Substitutions in an antibody Fv against a bacterial ABM domain-containing protein

The target is a bacterial ABM domain-containing protein: MLVVVAVMKAKAGMEQELEKALKEMVPKVEAEKDTFVYTLHRAKKEPGKFLMYEKYTNKEALTQHSSTPYFMELFGKIGSMLDGAPVIDIYEDLVGIREKK

The starting Fv, numbered sequentially along each chain, is: VH: QVQLQQSGPRLVRPSQTLSLTCAISGDSISKEFVHWSWIRQSPSRGLEWLGRTFNEGKFYNDYAVSVKSRITVNPDTSRNQFTLQLNSVTPEDTALYYCARRNIGSDDDDESNIDYWGQGTLVTVSS VL: QSALTQPASVSGSPGQSITISCTGTSSDVLVIGDVNWYQQHPDKAPKVLLYEDSKRPSGVSSRFSGSKSGNTASLTISGLQAEDQADYHCSSYDIVNRPVFGGGTKLTVL

Backbone model:
């Protein structure tokens, strides 16, 4: 599977607006059959720094996710809230423990 | 085999509307996960994406900021084509114009992400 | 301002190898987006040379190869020939999959 780590930083004073916008995005991703993980994280020591952890079947699934109308709407909305561009890193998963419930 | 055939006038006067058509064969304008774009090339700006139309339940349009106030890209499902309209042209809009197709759908074809390009249309904006 | 940076020109002699670079001007453009390379001879439309970073369409010589590492992609032409003299464009896609282009590189074969 393809793993994406996206880090986003809010401009000073935009931290809550960015968090709200990113939170509202997450439920829209639920219907994407080839997106297996889409979890928003907040940095514990840096207000307004967020991490989206994402997992897809393959590159085509990521491309389809990033071409959806709601993803385009999100980036049109948050562009003025961001302190710099998102930092995106892509990984292949290798091995992990069983997810515990 | 997908082919894109362009047509439209090659000379447009300043302040008028540039209009071009891209006819599609071997695919459908309505196919989901396919983006239909207009791109132009000029000596001063090189290759420049202008806008796209695509179908995801309905047709959506997306335009470059540089032309957003002047551009329209229209799908025509009955004729299986899409058009470019660029209003209020100036000599800086003189360029080679291309239509292009990109498939972002999932399939096993290794060439699924190859852009297909129209033949190009040189449009001159001059009085 | 191009989203992708290419050298304006490169040159080489017949039989040599040359490399053309393509670097995203903002972080992560090439991390996410597949890189395409186009060859363009004077007065002709761009022609796909490479897609998906390094794949060659049918009919493209194996003298053309591509690679990508981080936010930088490279086109390598080995065994230069006179007909390789052309403009070379890199392109990729932004975070919402809009096409973005480099400024182009003029290759001269001396």
């Amino acid at each position: 599977m393809l793993v994406v780590v996206a880090v986003m930083k809010a401009k000073a004073g935009m931290e809550q607006e960015l968090e709200k916008a990113l939170k509202e995005m997450v439920p829209k991703v639920e219907a994407e059959k080839d997106t297996f993980v889409y979890t928003l994280h907040r940095a514990k020591k840096e207000p307004g720094k967020f991490l989206m952890y994402e997992k897809y079947t393959n590159k085509e699934a990521l491309t389809q996710h990033s071409s959806t109308p709601y993803f385009m709407e999100l980036f049109g909305k948050i562009g003025s809230m961001l302190d710099g561009a998102p930092v995106i890193d892509i990984y292949e998963d290798l091995v992990g423990i069983r997810e515990k419930k | 085999q997908v082919q894109l055939q362009q047509s439209g006038p090659r000379l447009v006067r300043p302040s008028q509307t540039l209009s071009l058509t891209c006819a599609i064969s071997g695919d459908s304008i309505s196919k989901e996960f396919v983006h239909w774009s207009w791109i132009r090339q000029s000596p001063s700006r090189g290759l420049e994406w202008l806008g796209r139309t695509f179908n995801e339940g309905k047709f959506y349009n997306d335009y470059a900021v540089s032309v957003k106030s002047r551009i329209t890209v229209n799908p025509d499902t009955s004729r299986n084509q899409f058009t470019l309209q660029l209003n209020s042209v100036t000599p800086e809009d003189t360029a080679l114009y291309y239509c292009a197709r990109r498939n972002i759908g999932s399939d096993d074809d290794d060439e699924s992400n190859i852009d297909y390009w129209g033949q190009g249309t040189l449009v001159t904006v001059s009085s | 301002q191009s989203a992708l940076t290419q050298p304006a020109s490169v040159s080489g002699s017949p039989g040599q190898s040359i490399t053309i670079s393509c670097t995203g001007t903002s972080s992560d453009v090439l991390v996410i987006g597949d890189v395409n390379w186009y060859q363009q001879h004077p007065d002709k439309a761009p022609k796909v040379l490479l897609y998906e970073d390094s794949k060659r369409p049918s009919g493209v010589s194996s003298r053309f190869s591509g690679s990508k590492s981080g936010n930088t992609a490279s086109l390598t032409i080995s065994g230069l020939q006179a007909e390789d003299q052309a403009d070379y464009h890199c392109s990729s896609y932004d975070i919402v999959n809009r096409p973005v282009f480099g400024g182009g590189t003029k290759l001269t074969v001396l």

All structures and binding effects described here are computed, and none has been measured.

The first variant, H:R102T, is predicted to hurt binding badly. H:Arg102, in CDR-H3, only grazes the target's Thr63 (H: and L: mark the heavy and light chains, and target residues carry no prefix). With threonine there, the complex cannot be modelled reliably. So faint a contact does not explain the loss, and the arginine may instead support the shape of its loop.

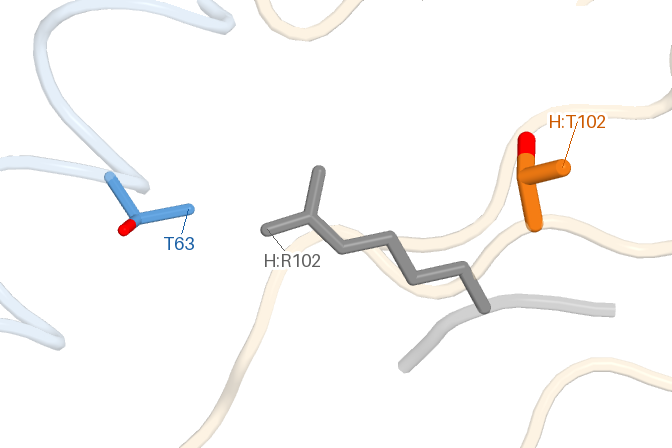
H:R102T near Thr63, with the old side chain in gray, the new one in orange and the target in blue. Only one of the repeated predictions is pictured each time, with dashes for its possible hydrogen bonds; the text follows the consensus of the predictions, so the two can differ.

H:E56N leaves predicted binding flat against the current lead, still the starting design. In CDR-H2, H:Glu56 brushes Ser67, Thr68 and Pro69, and the shorter, neutral asparagine still reaches the last two. The charge seems to contribute little, and the substitution is not kept.

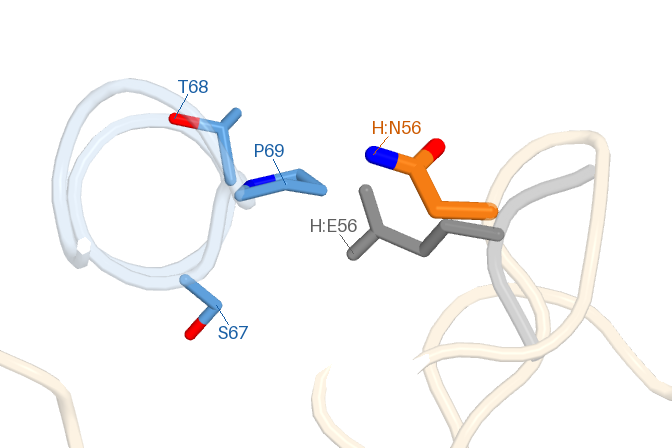
H:E56N beside Ser67, Thr68 and Pro69.

L:V96Y gives a far worse predicted binder. L:Val96 of CDR-L3 sits against Phe71 and Met72, whereas the tyrosine variant finds no convincing placement on the target. This hydrophobic patch probably lacks room for a large ring with a polar tip.

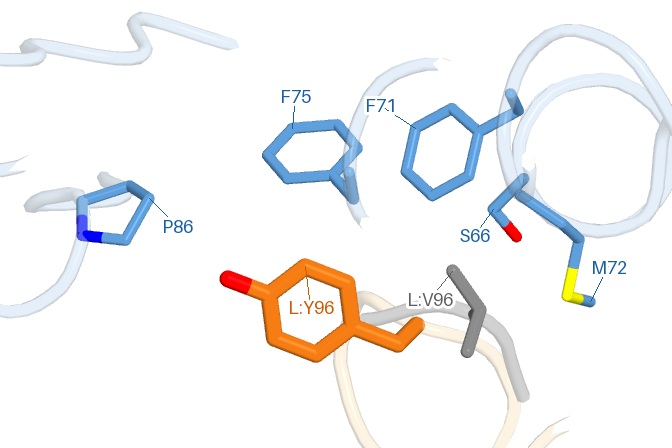
L:V96Y among Ser66, Phe71, Met72, Phe75 and Pro86.

H:Y60R seems, in the prediction, to damage binding severely. H:Tyr60 of CDR-H2 rests on Pro69, and aromatic rings are good partners for proline. Arginine offers a flexible, charged chain instead, and the way the Fv docks becomes uncertain.

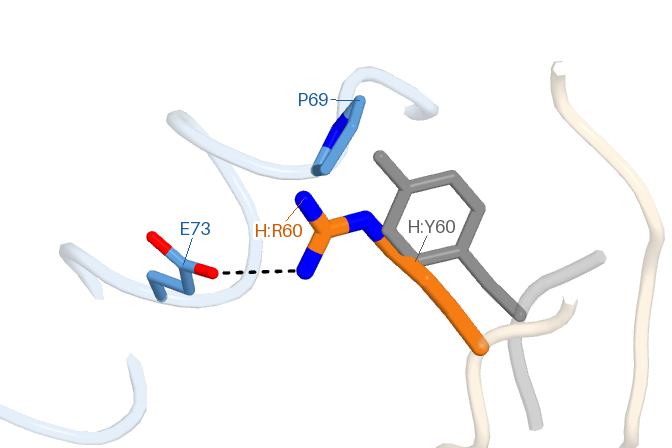
H:Y60R with Pro69 and Glu73.

With H:Y60M, computed binding is again far below the current lead, and there is no dependable model of the complex. Methionine is uncharged and hydrophobic, so charge cannot be the whole problem at this position. Both replacements remove the ring that lay on Pro69.

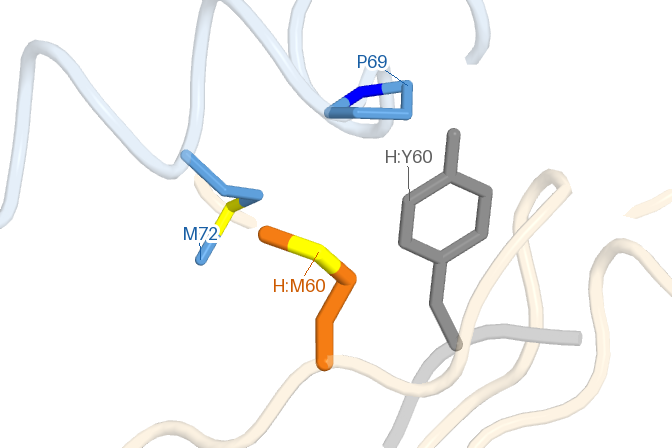
H:Y60M with Pro69 and Met72.

H:Y60H + H:E111Q + H:S112A + L:I32L brings no real change in predicted binding and is set aside. Histidine stays on Pro69, which fits the idea that a flat ring matters there. Neither CDR-H3 position holds a lasting contact with the target, before or after. In CDR-L1, leucine keeps the contact of L:Ile32 with Ile88 and adds Ile90, but loses the backbone hydrogen bond to Lys59. Opposing effects could be cancelling.

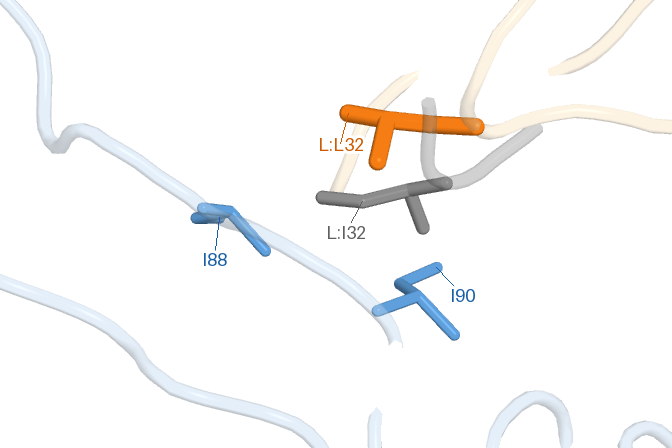
L:I32L beside Ile88 and Ile90.

L:D28V is predicted to help binding, and this variant becomes the current lead. L:Asp28 of CDR-L1 hydrogen-bonds to the backbone of Ile88, while valine merely skims Pro86 and Ile88. The contacts alone do not explain the gain. Possibly, stripping water from a carboxylate beside this nonpolar surface costs more than the hydrogen bond returns.

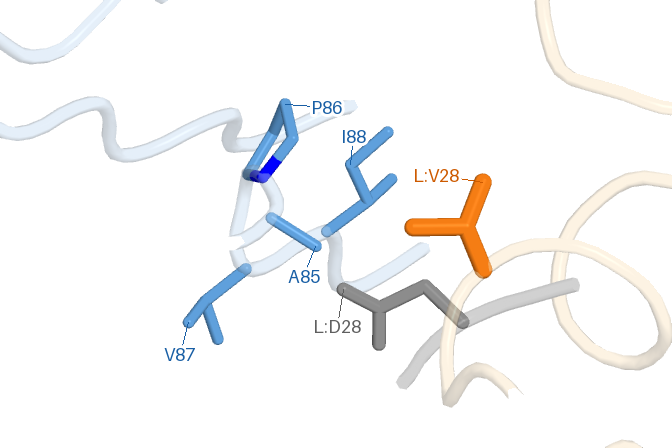
L:D28V alongside Ala85, Pro86, Val87 and Ile88.

L:I32Y takes modelled binding down relative to the new lead. The tyrosine keeps Ile88, extends to Leu62 and Ile90, and hydrogen-bonds to Ser66, but the backbone bond that isoleucine made to Lys59 disappears. That loss, or strain from fitting the ring, may outweigh the wider contact.

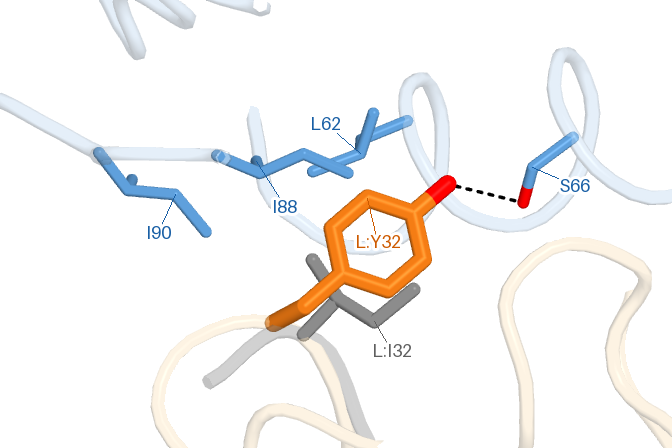
L:I32Y among Leu62, Ser66, Ile88 and Ile90.

H:E56Q + H:G105S + H:S106R + L:I32R yields a binder predicted to be about as good as the current lead, which stays. H:Gln56 lies on Pro69 as the glutamate now does, and H:Ser105 is as marginal to Gln64 as the glycine. H:Arg106 forms a salt bridge with the target's Asp34, where the lead's serine has no stable partner. L:Arg32 gives up the bond to Lys59 for one to Ser66 and lies along Ile88 and Ile90. Together, the new contacts bring no net benefit.

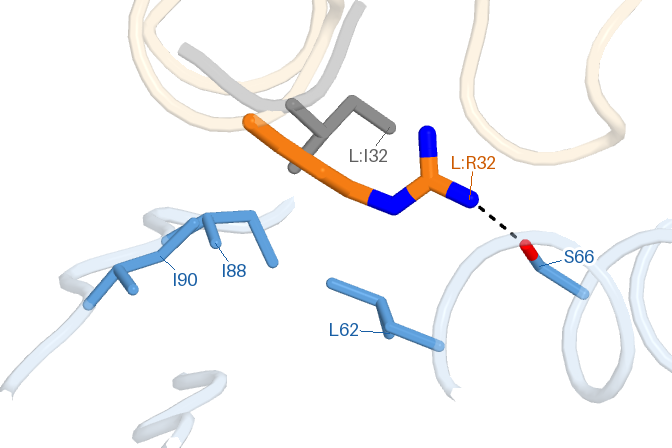
L:I32R among Leu62, Ser66, Ile88 and Ile90.

L:N97Q appears to help predicted binding and is carried forward. L:Asn97 of CDR-L3 hydrogen-bonds to Ser66, Ser67 and the backbone of Thr63. Glutamine keeps only the bond to Ser66 but fits closely against all of these residues, and H:Ile104 gains packing against Gln64. The extra methylene seems to allow a snugger fit to this helix, worth more than the hydrogen bonds given up.

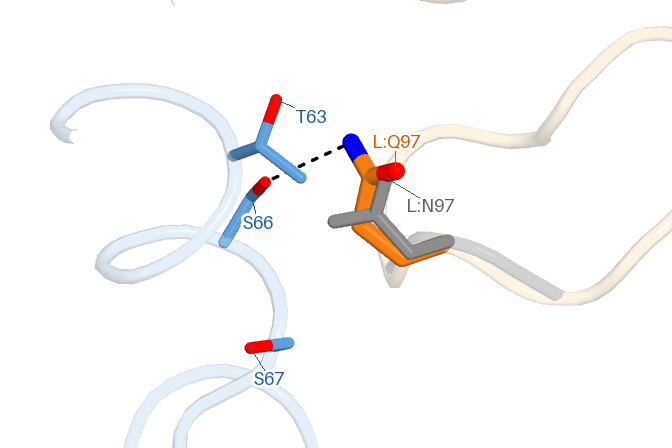
L:N97Q with Thr63, Ser66 and Ser67.

With H:F33K + H:E111F + H:I114L + L:I32Y, computed binding goes up, and all four enter the current lead. In CDR-H1, H:Lys33 leans on Gln64 as the phenylalanine did, and the two CDR-H3 positions still make no persistent contact. L:Tyr32 exchanges the isoleucine's contacts with Lys59 and Ile88 for packing against Leu62 and Ser66. Elsewhere, L:Ile95 picks up Pro86, L:Val31 loses Ile90, and L:Lys68 is no longer near the like charge of Lys59. No single substitution can take the credit. Since L:I32Y alone was unfavorable earlier, it either suits this background better or is carried by its companions.

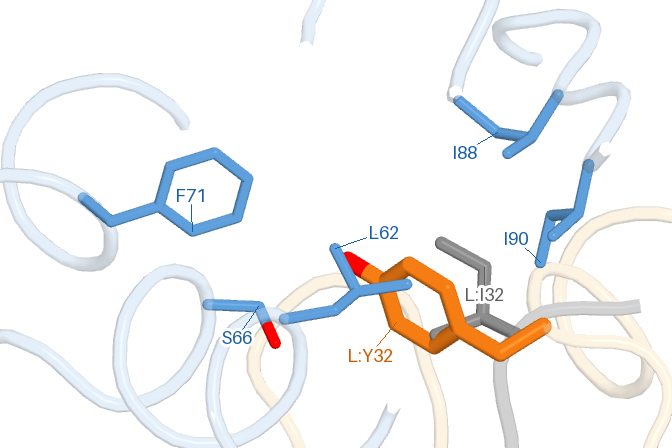
L:I32Y with Leu62, Ser66, Phe71, Ile88 and Ile90.

L:V31T makes a worse binder in the prediction. L:Val31 of CDR-L1 now sits on Ile88, and threonine, similar in shape but with a hydroxyl replacing a methyl, fails to hold that contact. L:Tyr32 also shifts from Leu62 and Ser66 onto Ile88. The strand apparently prefers a nonpolar neighbor here.

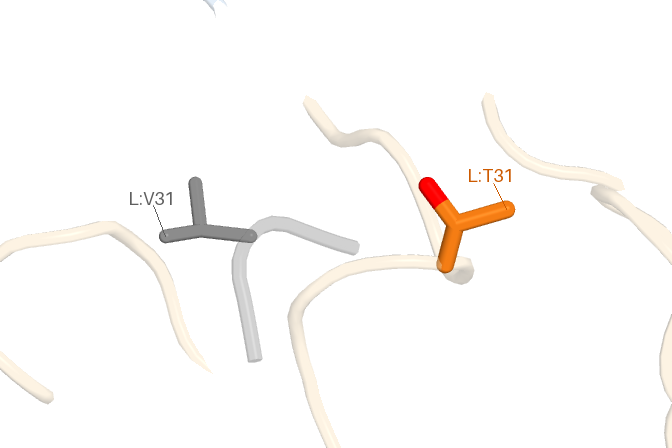
L:V31T, with the old binder superimposed on the new pose and no target residue near enough to draw.

L:Q97T is expected to hurt binding. Threonine touches Ser66 and hydrogen-bonds to Ser67, but does not span the helix to Thr63 as glutamine does. L:Tyr32 gains a bond to Ser66 and contact with Ile88, yet H:Asp62 leaves Met72, L:Val31 leaves Ile88, and L:Ile95 leaves Pro86. A short, branched residue here may alter how the whole Fv is seated.

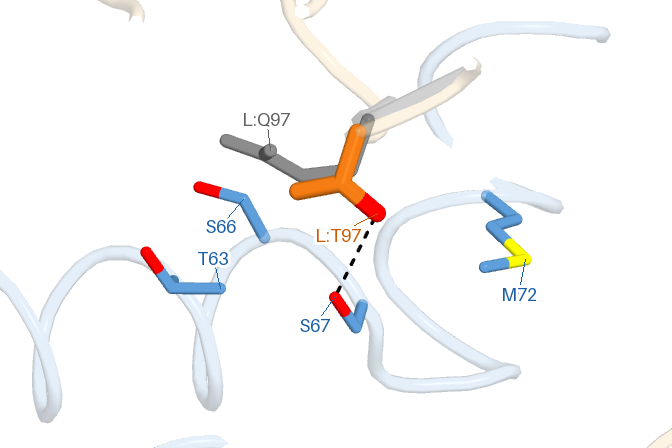
L:Q97T with Thr63, Ser66, Ser67 and Met72.

H:H35Y lowers predicted binding against the current lead. H:His35 of CDR-H1 hardly reaches Ser67, whereas tyrosine presses against it and hydrogen-bonds to its backbone. Meanwhile H:Lys33 loses Gln64 and L:Gln97 loses Thr63, suggesting that the larger ring props its neighbors away from the helix.

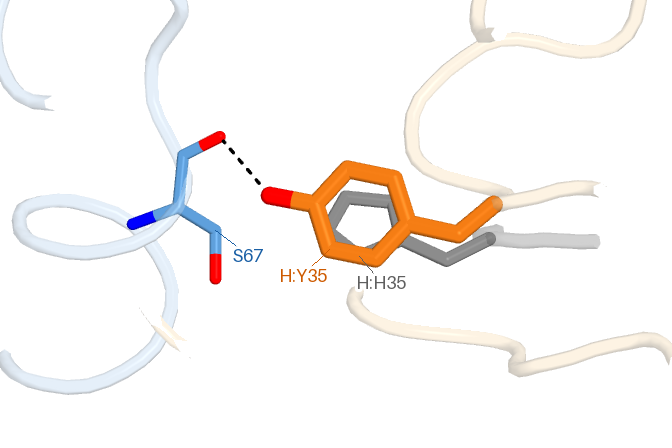
H:H35Y next to Ser67.

L:Q97N, a return to the original residue, gives a much worse predicted binder. Asparagine hydrogen-bonds to Ser66 and Ser67, but the glutamine's packing is gone, as is that of H:Ile104 against Gln64. This mirrors the forward substitution and strengthens the case that close fit matters more here than added hydrogen bonding.

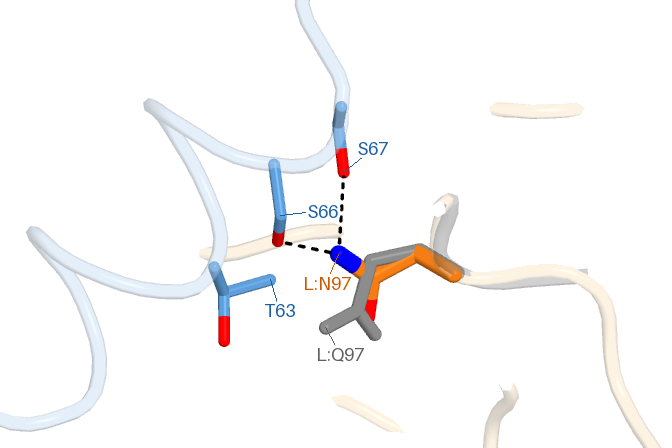
L:Q97N with Thr63, Ser66 and Ser67.

H:E56D + H:Y60H + H:D108S + H:F111Y seems to weaken binding, as modelled. The shorter H:Asp56 largely withdraws from Pro69, while H:His60 remains on it. Position 108 of CDR-H3 has no settled contact either way, and H:Tyr111 gains only a glancing one with Lys59. Thinner cover over Pro69 is a plausible cause, but the four effects cannot be separated.

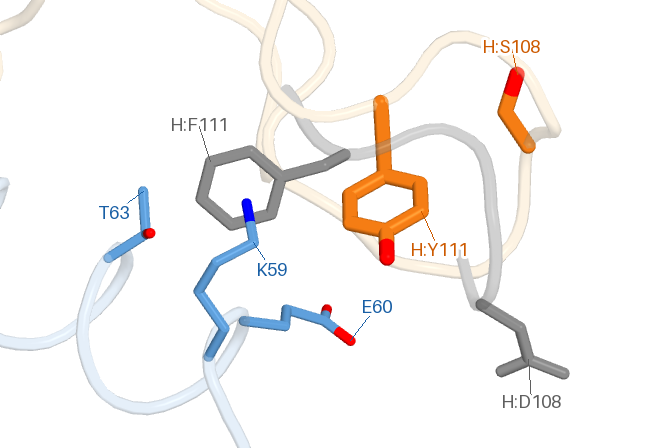
H:F111Y + H:D108S near Lys59, Glu60 and Thr63.

The best design overall carries H:F33K + H:E111F + H:I114L + L:D28V + L:I32Y + L:N97Q. It is predicted to bind far better than the start, with a confidently modelled interface.

Its sequence is: VH: QVQLQQSGPRLVRPSQTLSLTCAISGDSISKEKVHWSWIRQSPSRGLEWLGRTFNEGKFYNDYAVSVKSRITVNPDTSRNQFTLQLNSVTPEDTALYYCARRNIGSDDDDFSNLDYWGQGTLVTVSS VL: QSALTQPASVSGSPGQSITISCTGTSSVVLVYGDVNWYQQHPDKAPKVLLYEDSKRPSGVSSRFSGSKSGNTASLTISGLQAEDQADYHCSSYDIVQRPVFGGGTKLTVL

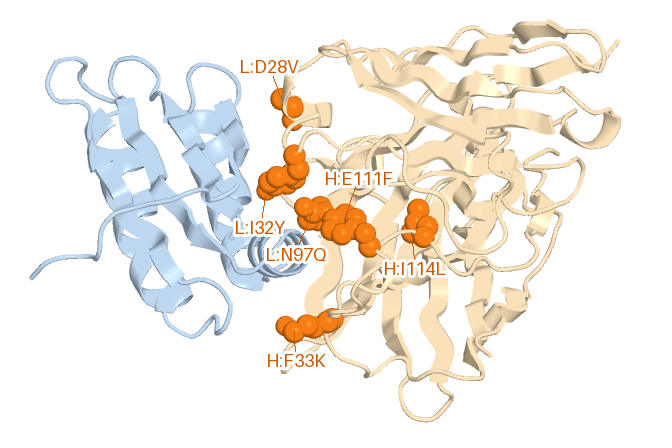
The final complex, with the target in pale blue, the binder in pale orange and the side chains that differ from the start as orange spheres.

The predictions favor a binder that meets this target's hydrophobic surface with compact aliphatic side chains. L:Ile95 and L:Val96 between them cover Phe71, Met72, Phe75 and Pro86, L:Val31 covers Ile88, and valine is preferred to aspartate at L:28 nearby. Along the polar face of the helix, they favor glutamine at L:97, long enough to lie across Thr63, Ser66 and Ser67. Around it, H:Ile104 holds Thr63 and Gln64, H:Lys33 meets Gln64, and L:Tyr32 meets Leu62 and Ser66, though the last two have no demonstrated advantage of their own. Pro69 appears to want an aromatic ring at H:60, supported by H:Phe54 and H:Glu56, while Lys59 is answered by the carboxylates of L:Asp34 and L:Glu52.

The predictions argue against a bulky tyrosine at L:96 or H:35, a polar residue at L:31, a shorter side chain at L:97, loss of the ring at H:60, and threonine in place of H:Arg102, however peripheral that arginine looks. They give little reward for a new hydrogen bond that comes at the expense of existing packing.